Scientist: The target is a bacterial plasmid stabilization protein, and the site is a mostly helical surface with a short loop. Our binder is an antibody Fv, numbered sequentially along each chain.

Target sequence: MKFIIRSTARQDILNQFIYLIDQGVPNVASRFVDAVDETISRLTKQPNIGMPKKLKNPRLQGIRKWPVKGFEVVWIYYLVTKDALRVIRVLHGKRDINRILDSERD

Starting design: VH: DVQLVESGGGLVQPGGSRKLSCAASGFSFSNYGMHWVRQAPEKGLEWVAYINRKGDKKYYADTVKGRFTISRDNPKNTLFLQMTSLRSEDTAMYYCARLEIDPEVPQLPMDVWGAGTTVTVSS VL: DIQLTQSPASLAVSLGQRVTISCRASESLTGRRSAGLQWYQQKPGQPPKLLIYAASILQSGVPARFSGSGSGTDFSLNIHPVEEDDIAMYFCQQLLYIEATFGGGTKLEIK

A model of the two together, with the target as the first chain:
């Protein structure tokens, strides 16, 4: 199945990349981006392996989460439509996920 | 005009000390990590040190570890290299260089360089 | 440590000819999106100047007669047509680690 990374999720990935560069570990930053891409590729082949997450936001009903391979404190939050896997956010697990996702627009 | 200007070079005896400065202008200095790179006479380029935007992460080439200290004063738009226990092998032109981040690629080239300042270590 | 080996160490060509400079890395510099290999030009008496980053992306203001290619451990800088202004040293550089490494350089002269 094809995939779509929303602009907010793309920014989440880039913010983590920039953070790692500023910590002086560009090799880790590069591996993080590669790991996100690899994990999304796996999810397009097995979209139902992600854990369902209950939210109050009706726009995100059916959202699933799956950890980034090799960076398991970071999670991909995604929806599965008929024809596409839609990456909604890429968030660190210590953040207030419910508050962030319940306020999500688009 | 984005510009980096090094100063503080000169002649120094072995075992001596010297502090280099790099004055930045034309850009938001505090938003960029910075490098020092040196070039011995008739030789190639050798990376010396890196400091991140905030100044709390510092990295050094093995050839200078324990002898050189990189620092920055963001309010004054100035990068520094404190050199101690200087050896003849430290004789070089010293450049400061700005680390750019292209987030779309993503990659991080050294996109702006100063004109350099020469340190000569001679007895 | 990543080692970068440039070849040739020097060359002289006629104006208008094509020049290819090679850079070989001791380990792969290629990720899924890009390669961490840059090219710099250093004219006599001047500081280095960024030409190409991510192996193949021209820096703003660099003439289109410069190009970069390669992946894995093998990279090339191409100049065509060569002009008088291109007399310089050329260096490849990796920044896969923050501890950057440069190739030994290639001196380009005009016959």
């Amino acid at each position: 199945m094809k995939f779509i990374i929303r602009s907010t999720a793309r920014q989440d990935i880039l913010n983590q990349f920039i953070y790692l560069i500023d910590q002086g570990v560009p090799n880790v930053a590069s591996r993080f981006v590669d790991a996100v891409d690899e994990t999304i590729s796996r999810l397009t082949k097995q979209p139902n392996i992600g854990m369902p997450k209950k939210l109050k936001n009706p726009r995100l009903q059916g959202i699933r989460k799956w950890p980034v391979k090799g960076f398991e404190v970071v999670w991909i939050y995604y929806l599965v439509t008929k024809d596409a896997l839609r990456v909604i956010r890429v968030l660190h697990g210590k953040r207030d996920i419910n508050r962030i996702l319940d306020s999500e627009r688009d | 005009d984005v510009q980096l200007v090094e100063s503080g070079g000169g002649l120094v005896q072995p075992g001596g000390s010297r502090k280099l400065s790099c004055a930045a202008s034309g850009f938001s200095f505090s938003n960029y990590g910075m490098h020092w790179v040196r070039q011995a006479p008739e030789k190639g380029l050798e990376w010396v040190a890196y400091i991140n935007r905030k100044g709390d992460k510092k990295y050094y080439a093995d050839t200078v570890k324990g002898r050189f200290t990189i620092s920055r004063d963001n309010p004054k738009n100035t990068l520094f290299l404190q050199m101690t226990s200087l050896r003849s092998e430290d004789t070089a032109m010293y450049y400061c260089a700005r680390l750019e981040i292209d987030p779309e690629v993503p990659q991080l080239p050294m996109d702006v360089w100063g004109a350099g300042t020469t340190v000569t270590v001679s007895s | 440590d990543i080692q970068l080996t440039q070849s040739p160490a020097s060359l002289a060509v006629s104006l208008g000819q094509r020049v290819t400079i090679s850079c070989r890395a001791s380990e792969s510099l290629t990720g899924r999106r890009s390669a961490g290999l840059q090219w710099y030009q250093q004219k006599p008496g001047q500081p280095p100047k960024l030409l190409i980053y991510a192996a193949s992306i021209l820096q703003s203001g660099v003439p289109a007669r410069f190009s970069g290619s390669g992946s894995g451990t093998d990279f090339s800088l191409n100049i065509h047509p060569v002009e008088e202004d291109d007399i310089a040293m050329y260096f490849c550089q990796q920044l896969l680690y923050i501890e950057a490494t440069f190739g030994g350089g290639t001196k380009l002269e005009i016959k």

Colleague: Heavy CDR-H2 meets target Asp22 to Gly24, and CDR-H3 covers the hydrophobic patch of Leu14, Phe17, Ile18, Ile21 and Pro26. Light CDR-L3 lies along Gly24 to Asn27, while CDR-L1 reaches Val33, Asp34 and Asp37. The structures and binding outcomes here are all computer predictions, not measurements.

Scientist: Call the best design so far the template. What does heavy L108I do to predicted affinity?

Colleague: Raises it greatly. Like the leucine, this CDR-H3 isoleucine rests on target Ile21 and Pro26, and heavy Leu99 now reaches Ile21 too. Branching nearer the backbone may fit the hydrophobic patch more snugly. This becomes the template.

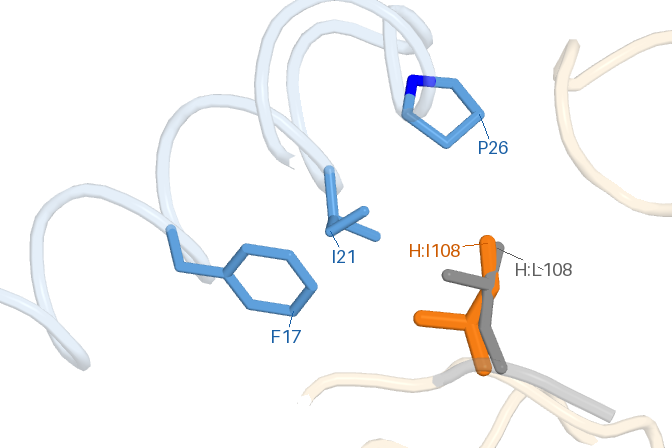
Heavy L108I beside target Phe17, Ile21 and Pro26, with the old side chain gray, the new one orange and target residues blue. Here and below, any dashes link polar atoms that lie close in one sampled model; a bond that most other predictions lack is treated as absent in the text.

Scientist: Tell me plainly whether heavy Y50W with light I98Y helps or harms binding.

Colleague: It harms predicted binding badly. Heavy Tyr50 only grazes target Ile21, Asp22 and Gly24, while light Ile98 sits against Gly24 and Pro26. Both new rings settle on Ile21 in a different pose. Their bulk may not suit the loop, though I can't separate their effects.

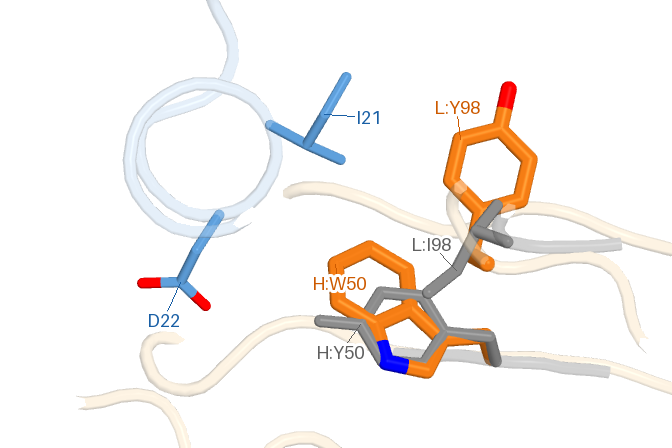
Heavy Y50W and light I98Y near target Ile21 and Asp22, with the old binder laid onto the new pose.

Scientist: Is light R33L likely to hurt the interaction?

Colleague: Yes, predicted binding falls sharply, with no reliable placement of the binder. The CDR-L1 arginine touches target Val33 and forms a salt bridge with Asp37. Leucine cannot pair with an acid, so the lost charge probably matters.

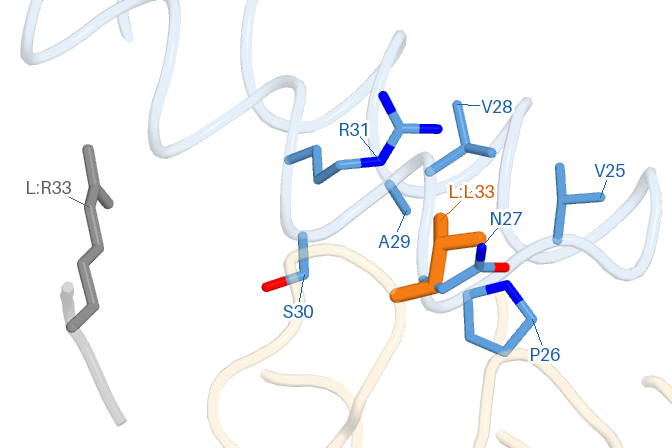
Light R33L laid onto the earlier pose, with target Val25 through Arg31.

Scientist: What does heavy I101F do to affinity?

Colleague: Lowers it, in the prediction. The isoleucine covers target Phe17, Ile18 and Ile21. Phenylalanine keeps Phe17 and Ile18 but trades Ile21 for Leu14, and heavy Leu99 loses Ile21 as well. Shape seems to count here alongside hydrophobicity.

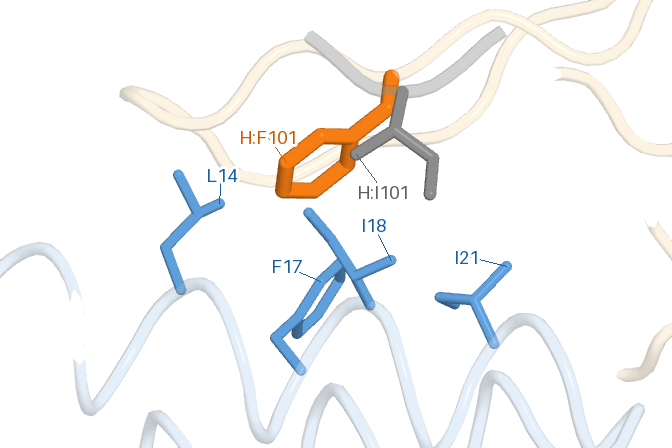
Heavy I101F among target Leu14, Phe17, Ile18 and Ile21.

Scientist: Does light R33N/Y97W help or harm?

Colleague: It harms predicted binding severely, leaving no dependable pose. In the template, light Arg33 pairs with target Asp37 and light Tyr97 leans on Asn27. Neutral asparagine cannot keep the salt bridge, which might be explanation enough, so tryptophan's share is unknown.

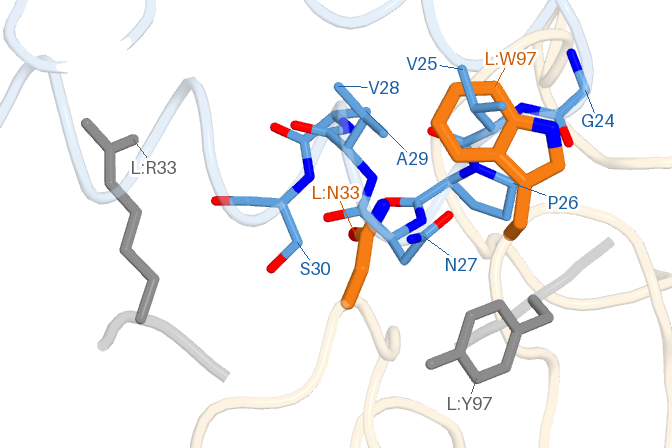
Light R33N/Y97W laid onto the earlier pose, with target Gly24 through Ser30.

Scientist: Would heavy N52R hurt the interaction?

Colleague: Yes, it is predicted to hurt a great deal, and the binder's position becomes uncertain. The CDR-H2 asparagine nestles against target Asp22 and hydrogen bonds to its backbone. Arginine offers a complementary charge but is probably too long for that close fit.

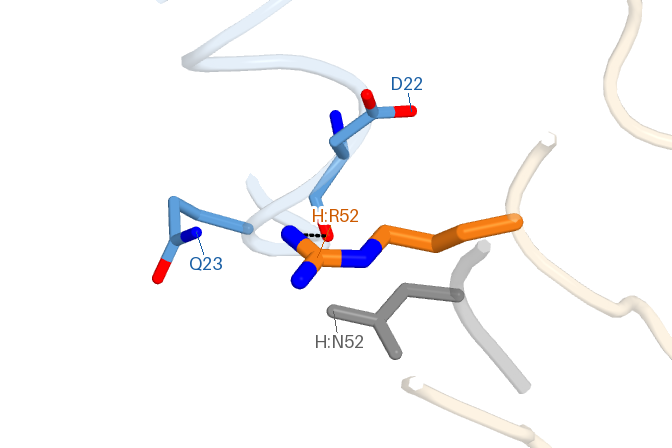
Heavy N52R near target Asp22 and Gln23.

Scientist: How does heavy L99F with light R32S affect affinity?

Colleague: Predicted affinity drops. Heavy Leu99 contacts target Ile21, which phenylalanine merely brushes. Light Ser32 keeps arginine's backbone hydrogen bond to Asp34 and adds another, but loses the template's salt bridge with Glu38. Heavy Tyr50 replaces heavy Asn52 in bonding to Asp22's backbone, and CDR-H3 loses contacts with Phe17 and Pro26. Either mutation could be responsible.

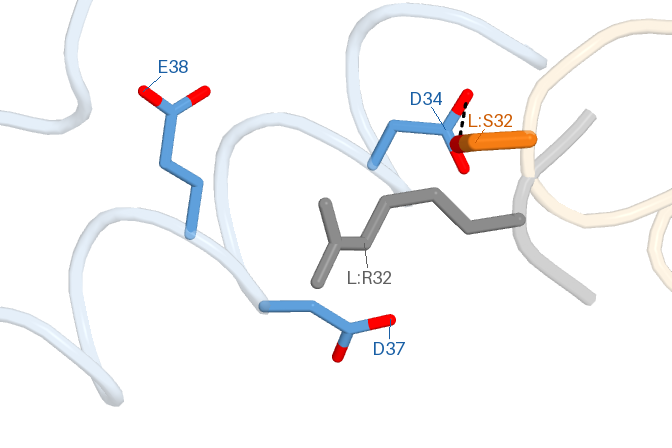
Light R32S beside target Asp34, Asp37 and Glu38.

Scientist: Is light G36A/L96K a help or a harm?

Colleague: A help to predicted binding, so it becomes the template. Neither glycine nor alanine at light 36 steadily touches the target. Lys96 in CDR-L3 keeps leucine's backbone-to-backbone hydrogen bond with target Asn27 but no longer presses against it, and heavy Leu99 leaves Ile21. These contacts don't explain the gain.

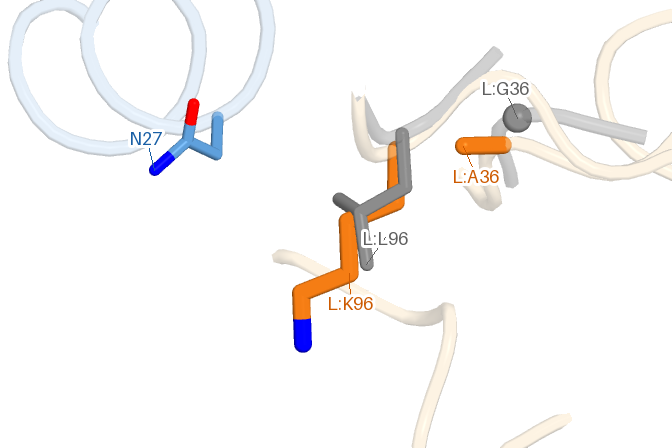
Light G36A/L96K with target Asn27.

Scientist: Is heavy Y50Q/P103F likely to hurt?

Colleague: Yes, the predicted loss is large, and no trustworthy pose emerges. Heavy Tyr50 skims the target around Asp22, while heavy Pro103 rests on Leu14. Glutamine removes an aromatic ring, and phenylalanine swaps a rigid CDR-H3 residue for a bulky one. Either might unsettle the fit.

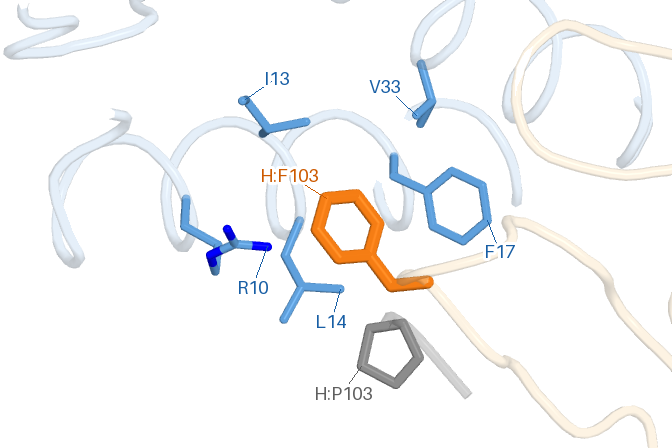
Heavy P103F near target Arg10, Ile13, Leu14, Phe17 and Val33.

Scientist: What does heavy Y59F do to affinity?

Colleague: Nothing meaningful; predicted affinity holds steady. The CDR-H2 tyrosine hydrogen bonds to the backbone of target Gln23 and lies against Gly24. Phenylalanine loses that bond but touches both residues, suggesting the hydroxyl is dispensable. The template keeps tyrosine.

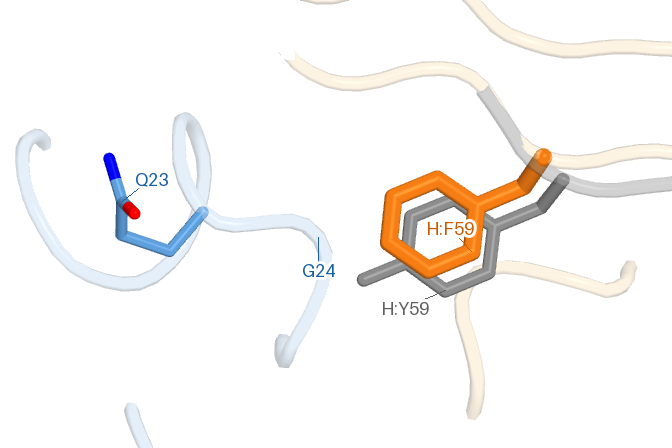
Heavy Y59F beside target Gln23 and Gly24.

Scientist: Tell me whether heavy R53Y helps or harms.

Colleague: It harms predicted binding greatly. The arginine lies against target Asp22, making a salt bridge and a hydrogen bond from its own backbone. Tyrosine contacts Ile18 instead, and the pose shifts. Heavy Asn52 and Tyr59 find new hydrogen bonds, but heavy Lys57 leaves Gln23 and heavy Ile101 leaves Ile21. Arginine appears to anchor the arrangement.

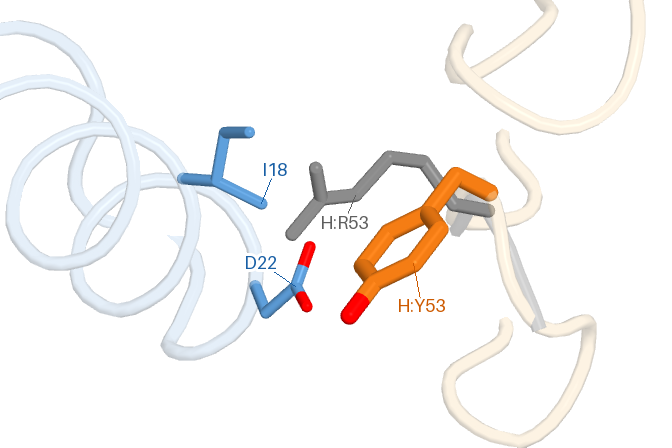
Heavy R53Y near target Ile18 and Asp22, with the old binder laid onto the new pose.

Scientist: Would heavy P103N with light Y97F hurt the interaction?

Colleague: Yes, predicted binding is far weaker. Yet heavy 103 still touches target Leu14, and light 97 still touches Asn27, so the contacts offer no explanation. Losing proline's rigidity or tyrosine's hydroxyl could be the cause.

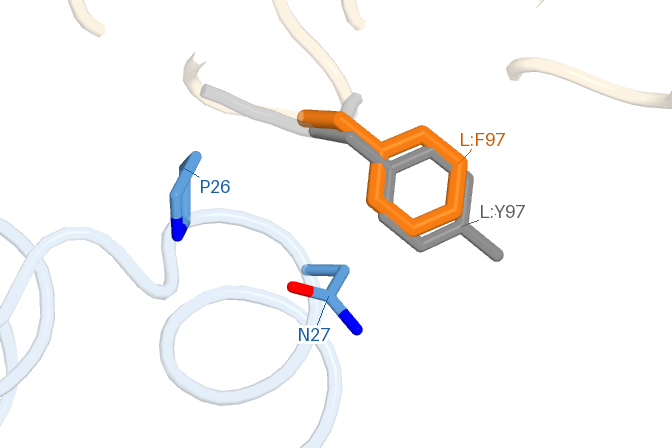
Light Y97F beside target Pro26 and Asn27.

Scientist: What happens to affinity with heavy I101T and light G31V?

Colleague: Predicted affinity falls steeply, without a credible pose. Smaller, polar threonine probably covers target Phe17, Ile18 and Ile21 less well than isoleucine. Light Gly31 hardly reaches Asp34, but branched valine could constrain the CDR-L1 backbone. The effects can't be separated.

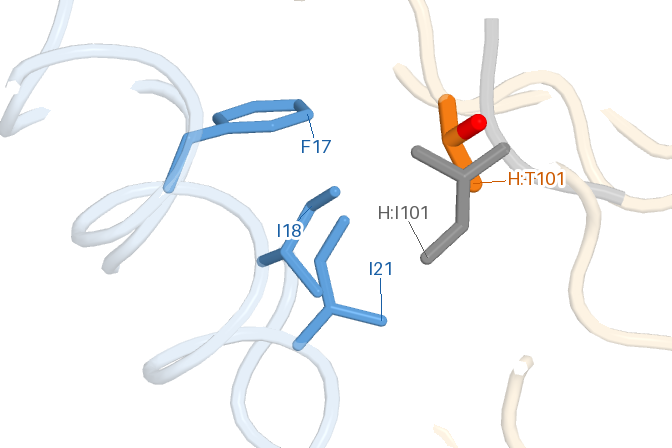
Heavy I101T beside target Phe17, Ile18 and Ile21.

Scientist: Does light L95Y help or harm?

Colleague: It harms predicted binding. Leucine and tyrosine both make only glancing contact with target Pro26, so the interface doesn't show why. The larger ring might disturb the antibody's own packing.

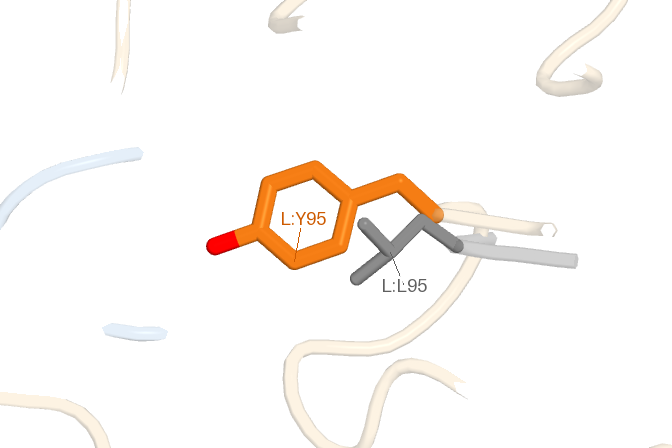
Light L95Y, with no target residue close enough to draw.

Scientist: Is heavy R53Q with light I98V likely to hurt?

Colleague: Yes, severely in the prediction, which finds no secure pose. Glutamine cannot reproduce heavy Arg53's salt bridge with target Asp22, and valine shortens the light side chain lying on Gly24 and Pro26. The tyrosine result makes me suspect the lost arginine, but valine may contribute.

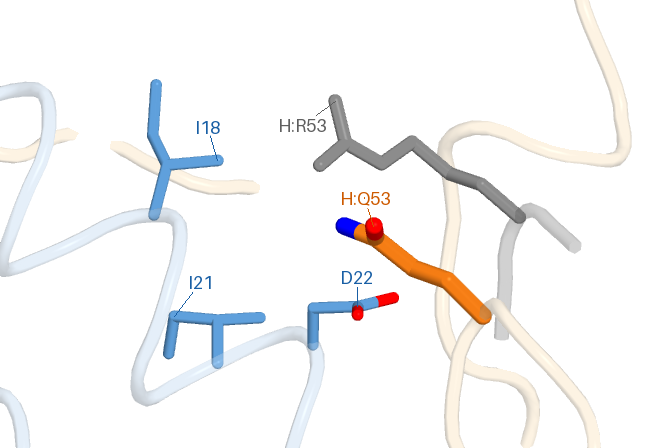
Heavy R53Q near target Ile18, Ile21 and Asp22.

Scientist: What does heavy P106L with light G31F do to affinity?

Colleague: Raises predicted affinity, making this the template. Heavy Leu106 keeps proline's contact with target Phe17 and adds Val33. Light Phe31 reaches Phe17, Pro26 and Ser30, where glycine only grazed Asp34. Light Arg32 moves its backbone hydrogen bond from Asp34 to Ser30, light Arg33 leaves Val33, and heavy Tyr50 and Asn52 gain hydrogen bonds to Asp22. Fuller hydrophobic coverage plausibly helps, though the credit belongs to the pair.

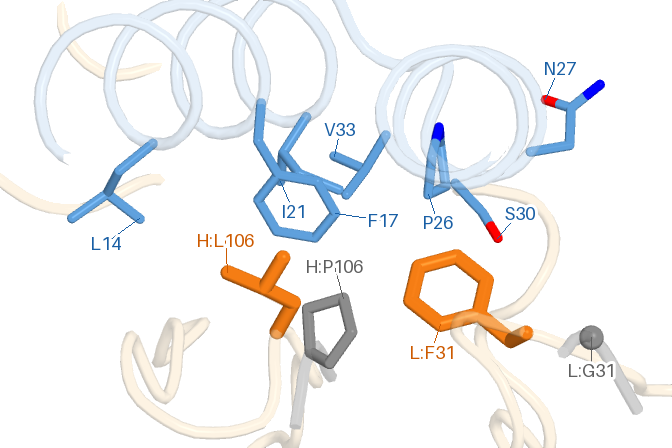
Heavy P106L and light G31F near target Phe17, Pro26, Ser30 and Val33, with the old binder laid onto the new pose.

Scientist: Tell me plainly whether heavy L106V with light R33G helps or harms.

Colleague: It does great harm to predicted binding. Valine keeps target Phe17 but trades Val33 for Leu14, while glycine loses the Asp37 salt bridge and makes no steady contact. Heavy Ile101 and Ile108 also leave Phe17. The loss fits the other light Arg33 replacements, so valine's role is uncertain.

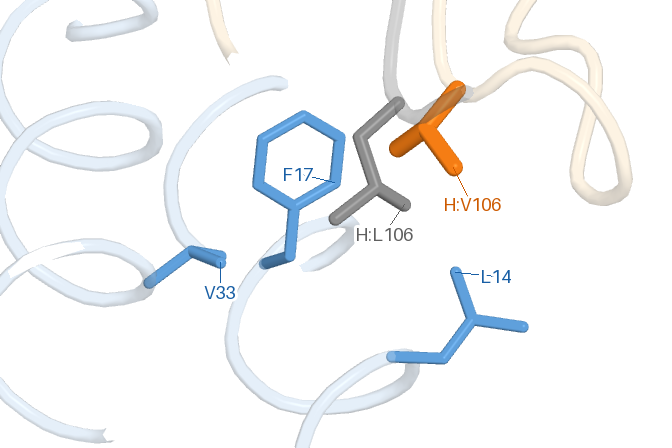
Heavy L106V among target Leu14, Phe17 and Val33.

Scientist: Would heavy Y50I/R53K hurt the interaction?

Colleague: Yes, predicted binding is much weaker, with no convincing pose. Isoleucine cannot make heavy Tyr50's hydrogen bond to the backbone of target Asp22. Lysine keeps heavy Arg53's charge but lacks its broad guanidinium group. With both changed, I can't say whether lysine alone would suffice.

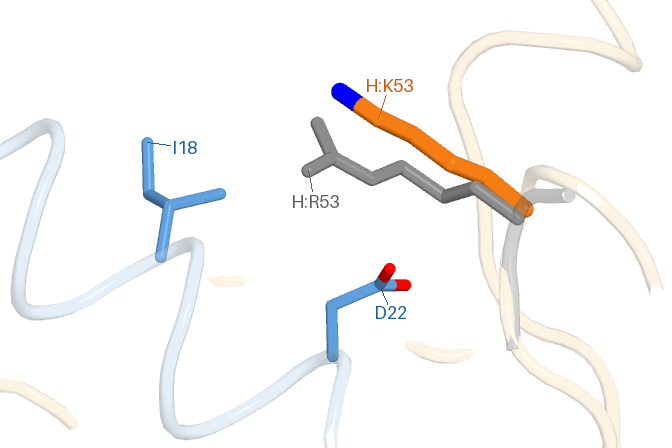
Heavy R53K laid onto the earlier pose, near target Ile18 and Asp22.

Scientist: Which design is best overall?

Colleague: The one carrying heavy P106L/L108I and light G31F/G36A/L96K. It is predicted to bind far better than the start, with a confidently modelled interface.

Final design: VH: DVQLVESGGGLVQPGGSRKLSCAASGFSFSNYGMHWVRQAPEKGLEWVAYINRKGDKKYYADTVKGRFTISRDNPKNTLFLQMTSLRSEDTAMYYCARLEIDPEVLQIPMDVWGAGTTVTVSS VL: DIQLTQSPASLAVSLGQRVTISCRASESLTFRRSAALQWYQQKPGQPPKLLIYAASILQSGVPARFSGSGSGTDFSLNIHPVEEDDIAMYFCQQLKYIEATFGGGTKLEIK

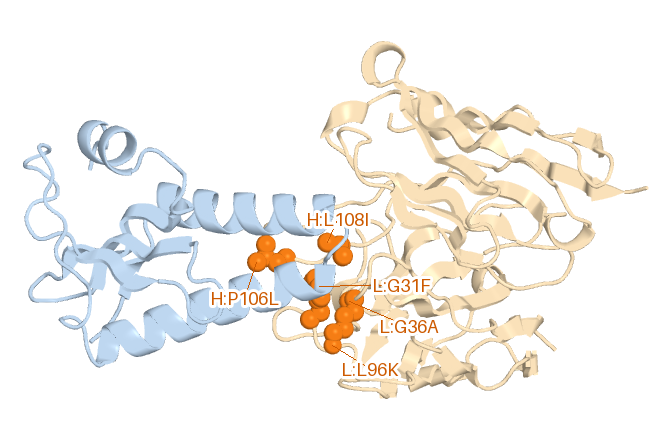
The whole final complex, with the target pale blue, the binder pale orange and side chains that differ from the start as orange spheres.

Scientist: So what does this target want from a binder?

Colleague: The predictions favor well-fitted hydrophobic side chains over target Phe17, Ile18, Ile21, Pro26 and Val33: isoleucine at heavy 101 and 108, and heavy Leu106 together with light Phe31. They also favor arginines facing the flanking acids, heavy Arg53 at Asp22, light Arg33 at Asp37 and probably light Arg32 at Asp34 and Asp37.

Heavy Asn52 suits the close hydrogen bonding at target Asp22, and heavy 59 accepts tyrosine or phenylalanine beside Gln23 and Gly24. Light 96 holds Asn27 through its backbone. Heavy Tyr50 and Pro103 and light Tyr97 and Ile98 seem worth keeping, though they change only in paired mutations. The predictions argue against removing those arginines, lengthening heavy 52, or putting aromatic rings at heavy 101 or light 95.